Engineer: The target is a DUF4065 domain-containing protein from Sphingomonadaceae, and the binder is a 64-residue minibinder.
Target sequence: MGKELEHAGYSVRGIANWVLDYSESYGYSQTNMALNKLVFFVIEAVLLNSGKLLTNAKIEAWDHGPVFREVYHDFKGFGDRPIEGRASFFSTRSGQLERAQVALCPEDESEIASVLRPLIPMSASQLRALSHVENGAWDRVWSYDGFANPGMEITPEIMLAAAARRGDADEDG
Starting binder: MFEVYKFFNEEERKILKEGKGFYKILLKAFENNPDLLEQAKENMKDPEYKESLVKIGKLGLKAQ

The two are predicted to dock like this:
């Protein structure tokens, strides 16, 4: 509607688990580093394509690319090995750990799947390199002040601004 | 950038050339990284892979 972003408000843990399930359905496993990049690209692509912010979770610029701190923390135990579990949360309602889930509407599900399909065959190092693209959202934050302020936020405004600049640069060849 | 277009018909190429946003990031990655390009060429054997690229291109057109 107006000029403001649409906010879907999905749990980033839920999205992360959905990404892992999607990857597994094609026979691909993912590491913690790869997962964080995949979720970032999902959020960025949907924002750029549809003006919709899928999650309110903070995106941080780390040395190895964009990170969702809670997703990184949940899968830290696997180190750099393939993830073999799913993120959970403690439910005060049930008194138990429950698997984080997300009920994606059909349009969001279709769009997320389209973004993921070409990405899930990539290695963690390839995804990291893609997240570092010159003049991209991560690069703007990291190159400007990232090493002086580790964990600086990559905001929706930064993602939109970076995409606009890349469009101009592509026209120049 | 022309290498990946070889896998698409004329209508699809038009969509992909006009696409913006995330699709441009992906195209540049394929152009600049021979290992990614070879991986993409192999994955083009899967129609769902090709369809996903066209869908991303179409979505990018709607973003403006």
């Amino acid at each position: 509607m107006g000029k403001e972003l649409e906010h879907a408000g999905y749990s980033v843990r839920g999205i992360a688990n959905w990404v892992l399930d999607y990857s597994e359905s094609y026979g691909y496993s993912q590491t913690n580093m790869a997962l964080n990049k995949l979720v970032f690209f999902v959020i960025e692509a949907v924002l750029l394509n549809s003006g919709k912010l899928l999650t309110n979770a903070k995106i941080e610029a780390w040395d190895h690319g964009p990170v969702f701190r809670e997703v990184y923390h949940d899968f830290k135990g696997f180190g750099d090995r393939p993830i073999e579990g799913r993120a959970s949360f403690f439910s005060t309602r049930s008194g138990q750990l429950e698997r984080a889930q997300v009920a994606l509407c059909p349009e969001d599900e279709s769009e997320i799947a389209s973004v993921l399909r070409p990405l899930i065959p990539m290695s963690a190092s390839q995804l990291r390199a893609l997240s570092h693209v010159e003049n991209g959202a991560w690069d703007r934050v990291w190159s400007y002040d990232g090493f002086a302020n580790p964990g600086m936020e990559i905001t929706p405004e930064i993602m939109l601004a970076a995409a606009a600049r890349r469009g101009d640069a592509d026209e120049d060849g | 950038m022309f290498e990946v277009y070889k896998f698409f018909n004329e209508e699809e190429r038009k969509i992909l050339k006009e696409g913006k946003g995330f699709y441009k990031i992906l195209l540049k990655a394929f152009e600049n990284n021979p290992d990614l390009l070879e991986q993409a060429k192999e994955n083009m054997k899967d129609p769902e892979y090709k369809e996903s690229l066209v869908k991303i291109g179409k979505l990018g057109l709607k973003a403006q």
Every structure and every outcome we discuss is computed, not measured, so read any statement about binding as a model's forecast. The first mutant carries E48F + Y49I, both on the binder's helix 5. In the starting design, E48 hydrogen-bonds to the target's Y26, and Y49 packs against the target's R117 and P118. What happens?

Analyst: The mutant is predicted to bind much worse, so the starting design remains the working design. The model no longer places either new side chain reliably. F48 cannot replace the acid's hydrogen bond, and I49 gives up an aromatic ring beside an arginine and a proline, so either loss could plausibly matter. The edits came together, so neither can be blamed alone.

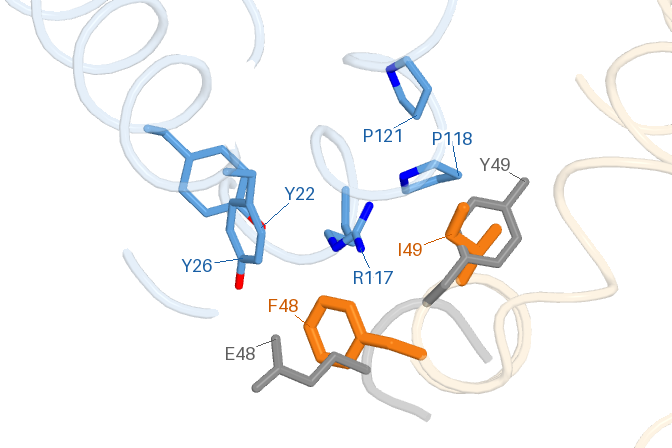
Close-up of E48F + Y49I, with the old side chains in gray, the new ones in orange and the target's residues, including Y26, R117 and P118, in blue. The close-ups each come from a single predicted structure, whose polar contacts are dashed; the description keeps to bonds found in a majority of the models.

Engineer: Next is L36M + A63V. L36, on helix 4, packs on the target's M122 and Q126, while A63, in the loop near the end of the chain, rests on the target's N49. Does either edit help?

Analyst: The modelled interaction stays about as strong as before, and the edits are not kept. M36 keeps Q126 but loses M122, while V63 reaches L48 as well as N49. Elsewhere, the binder's D35 gains a hydrogen bond to Q126 and I25 loses its contact with L130. The likely reason for so little change is that both edits swap one nonpolar side chain for another.

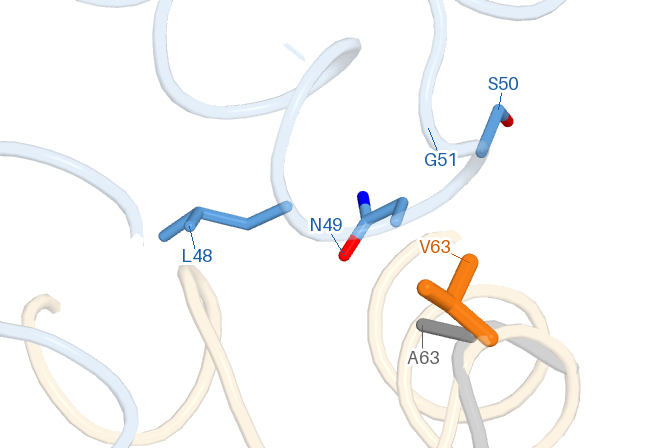
Close-up of A63V beside the target's L48, N49, S50 and G51.

Engineer: Now S52A + L59Y, both on helix 5. S52 sits against the target's S114 and R117, and L59 against N49 and E111.

Analyst: This mutant comes out ahead in the prediction, and both edits carry forward into the working design. A52 keeps the same two neighbors. Y59 also keeps its neighbors and adds a hydrogen bond to the target's S110. Tyrosine can pack and hydrogen-bond at once, which suits a patch with polar residues and may explain the gain, though the pair was never separated.

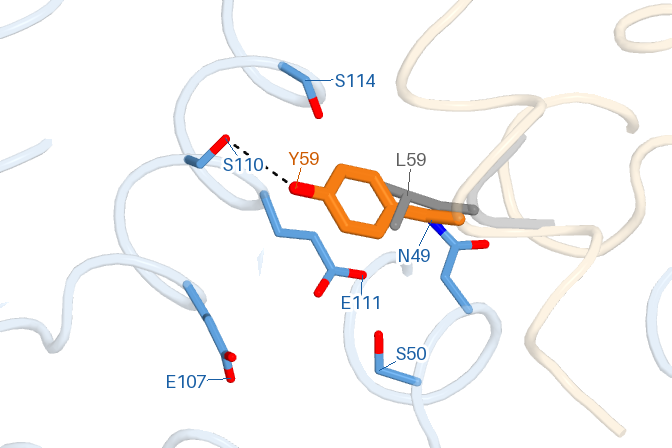
Close-up of L59Y among the target's N49, S110, E111 and S114.

Engineer: On that new background, take I25L + A29M on helix 3. I25 now packs on the target's R166, and A29 only grazes L130.

Analyst: It falls behind the working design in the prediction, so both edits are dropped. That happens even though the contacts look richer: L25 meets L130 and V133, and M29 meets Q126, A129 and L130. The binder also shifts on the target, and A63 loses N49. Perhaps the longer M29 forces that shift, but the contacts don't settle it.

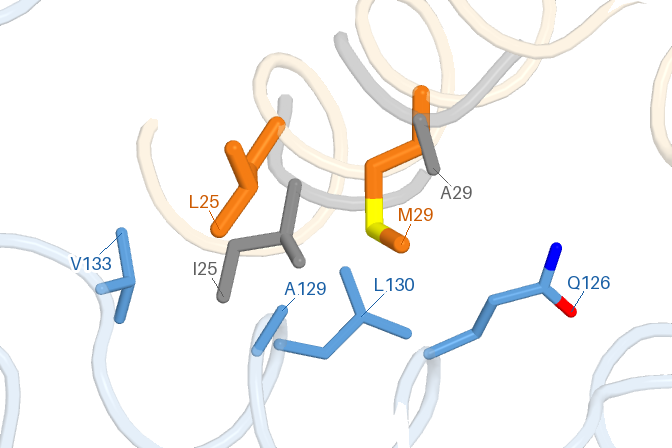
Close-up of I25L + A29M near the target's Q126, A129, L130 and V133, with the old binder laid onto the new pose.

Engineer: What about position 25 by itself, with I25F? The old isoleucine still has only R166 as its neighbor.

Analyst: The modelled interaction gets stronger, and I25F joins the working design. F25 packs on the target's F41, L130 and V133 in place of R166. Around it, D35 gains a hydrogen bond to Q126 and L36 picks up L130. The likely reason is simple: a large aromatic side chain buries more nonpolar surface among nonpolar neighbors.

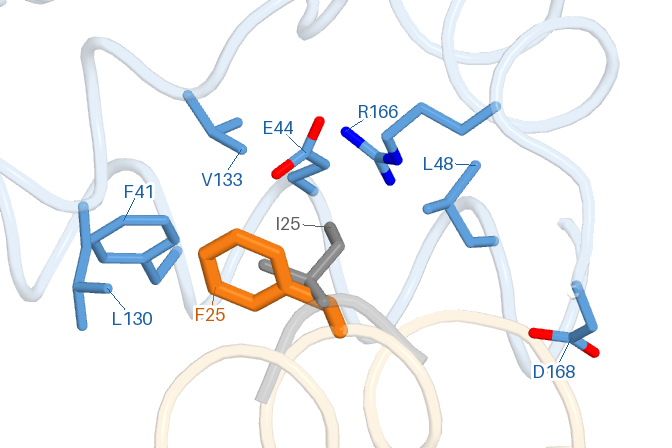
Close-up of I25F with the target's F41, L130, V133 and R166.

Engineer: Then L36F + A52M. L36 now touches the target's M122, Q126 and L130, and A52 lies against S114 and R117.

Analyst: Predicted binding drops sharply, and the working design is unchanged. F36 retains only Q126. M52 keeps its old neighbors and adds A113, while the binder's K28 gains a salt bridge with the target's D170 and E48 also packs on Y26. Those additions evidently don't compensate. Bulk that fits poorly at one or both positions is a reasonable suspicion, but this mutant can't say which.

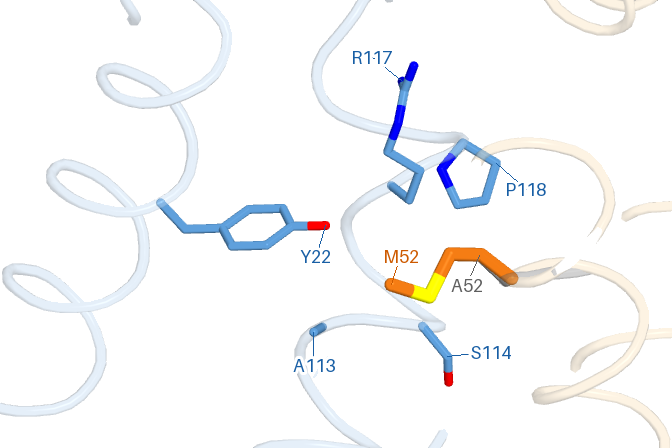
Close-up of A52M beside the target's A113, S114, R117 and P118.

Engineer: A gentler edit now: E48D. The glutamate hydrogen-bonds to the target's Y26.

Analyst: Little changes in the prediction, and glutamate stays in the working design. D48 makes the same hydrogen bond to Y26. The shorter side chain is still an acid, which is probably why the swap is tolerated.

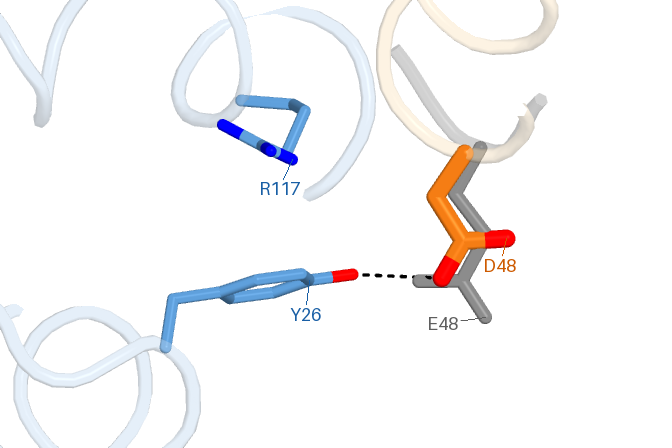
Close-up of E48D with the target's Y26 and R117.

Engineer: L53E puts a charge on helix 5 where a leucine packs on the target's P118. How does it fare?

Analyst: Far behind the working design, which keeps its leucine. The model can't place E53 with confidence, so there are no new contacts to read. Since this is a single edit, the predicted loss belongs to it. A charged group replacing a nonpolar one against a proline is the likely problem.

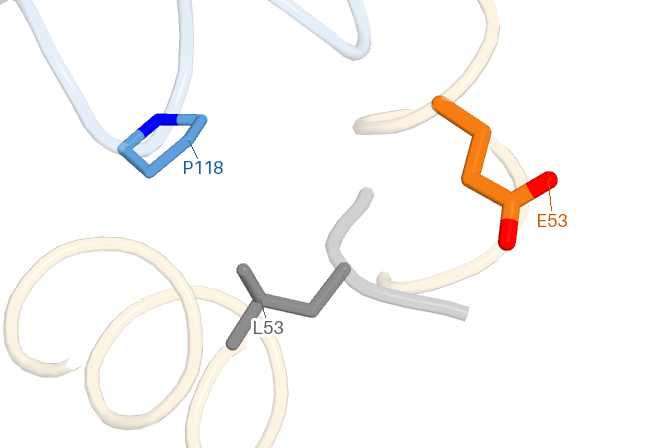
Close-up of L53E near the target's P118, with the variant laid onto the earlier design's pose.

Engineer: Next, F22M + Y59N. F22, on helix 3, packs on the target's F41, A45, V115 and L119. Y59 packs on N49 and E111; its hydrogen bond to S110 no longer appears in the current model.

Analyst: This mutant is predicted to bind much worse, and neither edit is kept. M22 holds on to A45 and L119 but loses F41 and V115. N59 still meets N49 and E111, and the binder's Q39 loses a hydrogen bond to Q126. The lost aromatic packing at position 22 may weigh heavily, but Y59N changed too, so the blame stays shared.

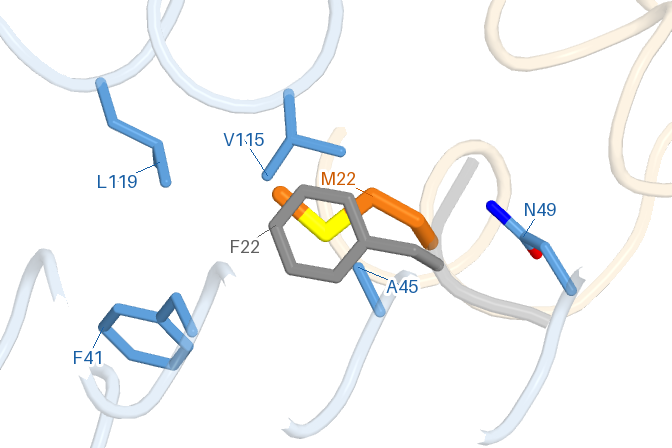
Close-up of F22M with the target's F41, A45, V115 and L119.

Engineer: Here is L53N + I56T. L53 packs on P118, and I56, one turn along helix 5, packs on the target's S114, V115 and P118.

Analyst: The modelled interaction gets much weaker, so both old residues stay. Neither new side chain has a dependable position. Both edits bring polar groups to a nonpolar patch, which is a plausible cause, and L53E already showed that position 53 can be sensitive. This mutant alone doesn't divide the loss.

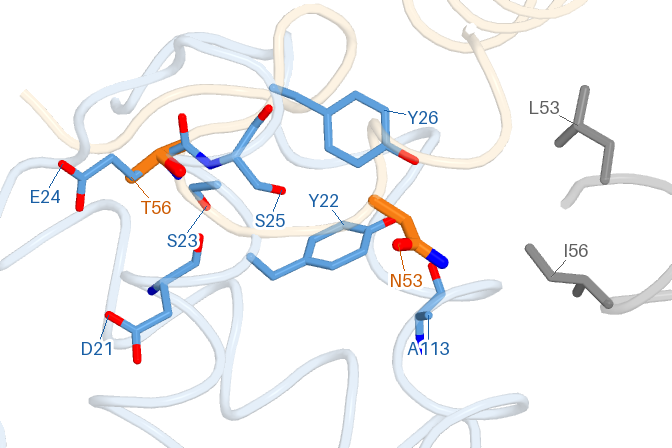
Close-up of L53N + I56T, with the variant laid onto the earlier design's pose and the target's Y22, Y26 and A113 among the residues drawn.

Engineer: Y23I + E48D brings back the aspartate with a new partner. Y23 is on helix 3 with no steady contact to the target, and E48 still bonds to Y26.

Analyst: It comes out far ahead in the prediction, and both edits enter the working design. I23 also has no steady target contact, and D48 keeps the hydrogen bond to Y26. Elsewhere, K28 forms a salt bridge with the target's D170, and K55 gains a hydrogen bond to S110. E48D alone made little difference earlier, so Y23I looks important, but the direct contacts don't explain how.

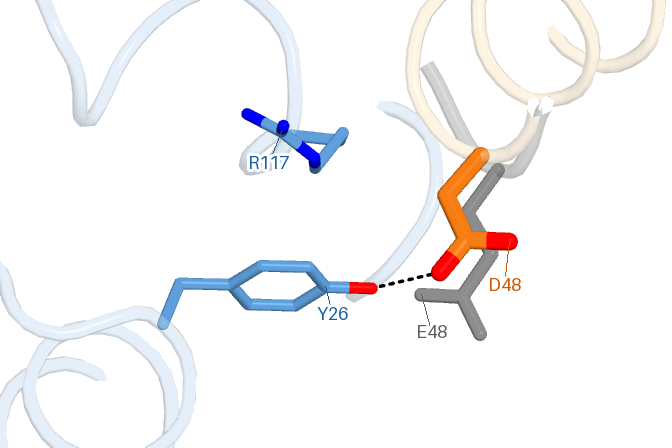
Close-up of E48D with the target's Y26 and R117.

Engineer: On this background, L53R + I56V. The old contacts are P118 for L53, and S114, V115 and P118 for I56.

Analyst: Predicted binding is much worse, and the working design holds. Neither R53 nor V56 can be placed with confidence. The valine is a mild change, still nonpolar, so the charged arginine is the likelier culprit, in keeping with L53E. That remains an inference, because the two edits were not tested apart.

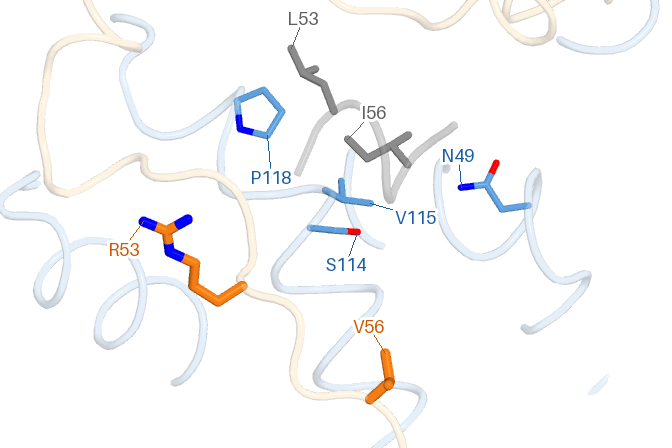
Close-up of L53R + I56V near the target's S114, V115 and P118, with the variant laid onto the earlier design's pose.

Engineer: And K55Q + I56T? K55 hydrogen-bonds to the target's S110 and packs on S114; I56 keeps its three neighbors.

Analyst: The prediction hardly moves, and neither edit is adopted. Q55 has only a faint contact with S114, while T56 hydrogen-bonds to the backbone of S114. Threonine's hydroxyl may make up for the nonpolar packing it gives up. The result also suggests that L53N did much of the damage when it was paired with I56T.

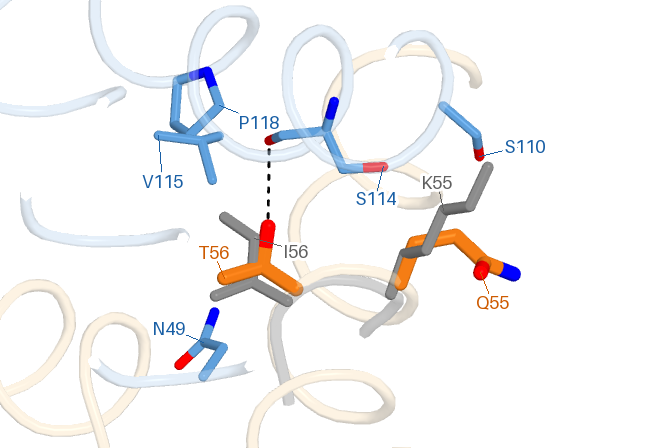
Close-up of K55Q + I56T with the target's S110, S114, V115 and P118.

Engineer: What if the acid is switched back, D48E? D48 bonds to Y26.

Analyst: The mutant is level with the working design, which keeps aspartate. E48 makes the same hydrogen bond to Y26, so either acid seems to serve. This also clarifies the earlier pair: with glutamate restored, Y23I remains and so does the predicted gain. The credit therefore points to Y23I.

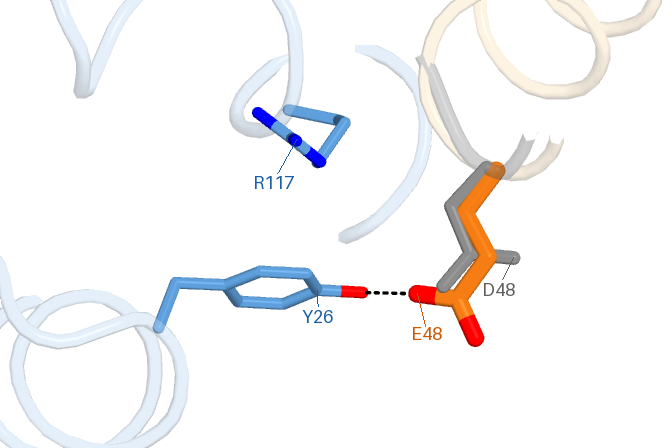
Close-up of D48E with the target's Y26 and R117.

Engineer: I56T returns, now with K62R. I56 packs on S114, V115 and P118, and K62, also on helix 5, has only a glancing contact with the target's N49.

Analyst: Again there is no real difference, and the edits are left out. T56 hydrogen-bonds to S114 through both its backbone and its side chain, and R62 touches N49 as lightly as the lysine did. The K28 salt bridge with D170 and the K55 hydrogen bond to S110 both vanish, yet the prediction holds, so neither seems essential.

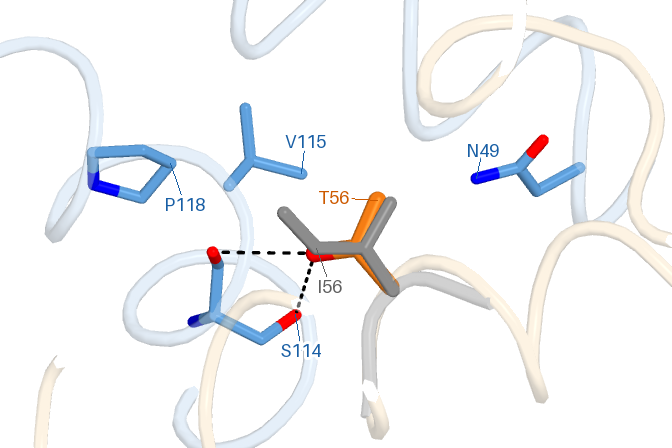
Close-up of I56T with the target's N49, S114, V115 and P118.

Engineer: K24Q + D35E next. K24, on helix 3, lies loosely near the target's D170, and D35, on helix 4, hydrogen-bonds to Q126.

Analyst: The modelled interaction is essentially unchanged, and the working design stands. Q24 has no steady target contact, and E35 has only a slight one with Q126. Losing that hydrogen bond costs little here, perhaps because the nonpolar packing carries more of the interaction.

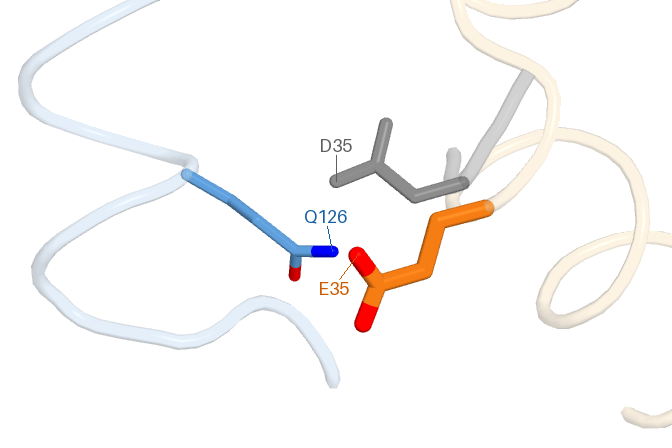
Close-up of D35E with the target's Q126.

Engineer: K28N removes a charge. K28, on helix 3, packs on D170 and forms a salt bridge with it.

Analyst: It ranks about even with the working design, which keeps lysine. N28 is neutral, so the salt bridge is gone and only a weak contact with D170 remains. The pairing appears to be optional.

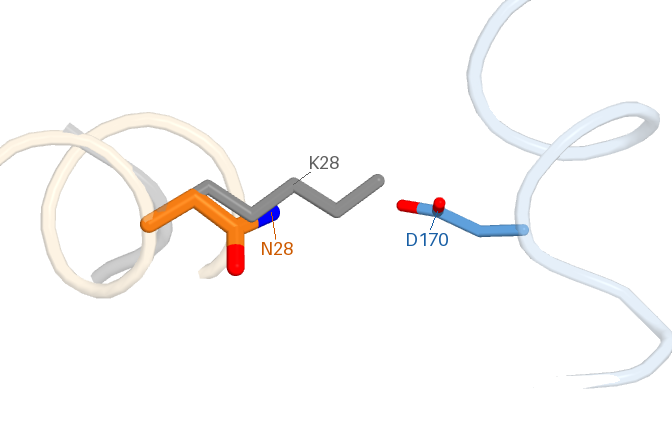
Close-up of K28N with the target's D170.

Engineer: Q64V changes the last residue, which has no steady contact with the target. Does it matter?

Analyst: Not noticeably in the prediction, and glutamine stays. V64 makes no steady contact either, which fits a position lying outside the interface.

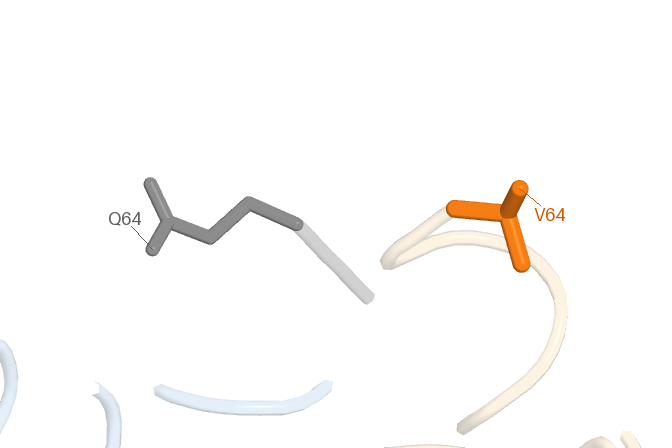
Close-up of Q64V, with the old binder laid onto the new pose and no target residue close enough to be drawn.

Engineer: L36I revisits helix 4, where L36 packs on the target's M122, Q126 and L130.

Analyst: The two come out practically equal, so leucine is kept. I36 holds all three neighbors, though K28 loses its salt bridge with D170. Leucine and isoleucine are alike in size and polarity, which likely explains the tie.

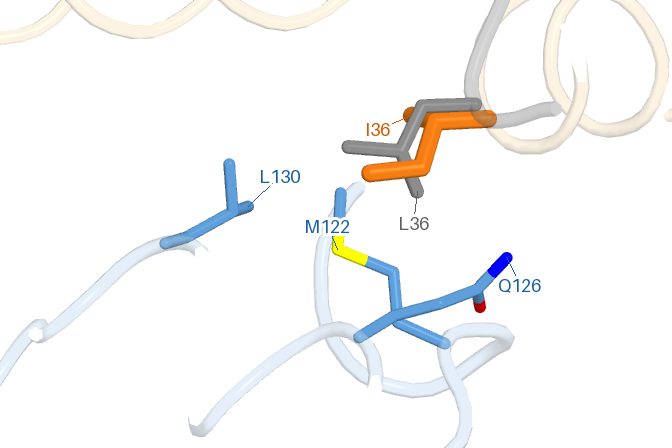
Close-up of L36I with the target's M122, Q126 and L130.

Engineer: Which design stands at the end, and what does it carry?

Analyst: The best is the working design that came from Y23I + E48D. Relative to the start it has Y23I, I25F, E48D, S52A and L59Y, and it is predicted to bind much better than the starting design.
Final binder: MFEVYKFFNEEERKILKEGKGFIKFLLKAFENNPDLLEQAKENMKDPDYKEALVKIGKYGLKAQ

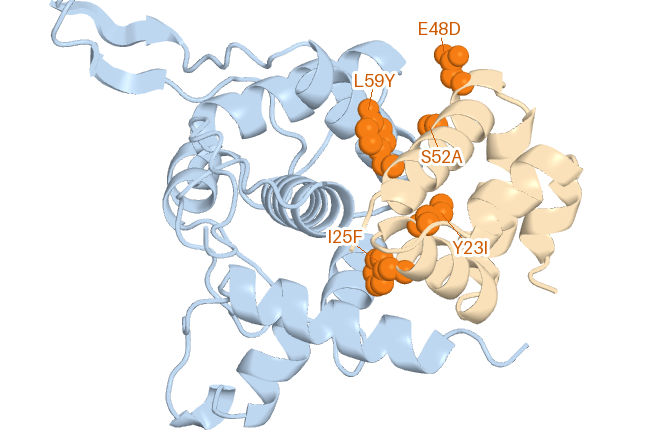
The whole final complex, with the target in pale blue, the binder in pale orange and the side chains that differ from the start as orange spheres.

Engineer: So what does this target want from a binder?

Analyst: The predictions favor a nonpolar core with a few polar contacts around it. Position 53 is the clearest demand: keep leucine against the target's P118. Glutamate fails there alone, and asparagine and arginine fail in pairs.

On helix 3, favor phenylalanine at 25, facing the target's F41, L130 and V133. Phenylalanine at 22 also looks valuable, though its replacement was tested only alongside Y59N. Isoleucine at 23 is favored for a reason the contacts don't reveal.

At 36, leucine or isoleucine serves well, and methionine seems tolerated; phenylalanine is doubtful, having failed only together with A52M. At 48, either acid can hold the target's Y26. Keep the tyrosine at 49 beside R117 and P118, with the caution that its loss was tested only with E48F. Alanine at 52 and tyrosine at 59 arrived together in a better design, so their separate shares are unknown.

Position 56 is more forgiving, accepting isoleucine or threonine. The polar contacts made by K28 and D35 look dispensable, and the end of the chain matters little. Above all, avoid putting charge or polarity at 53, and don't judge an edit by its number of contacts: I25L + A29M gained neighbors and still came out behind.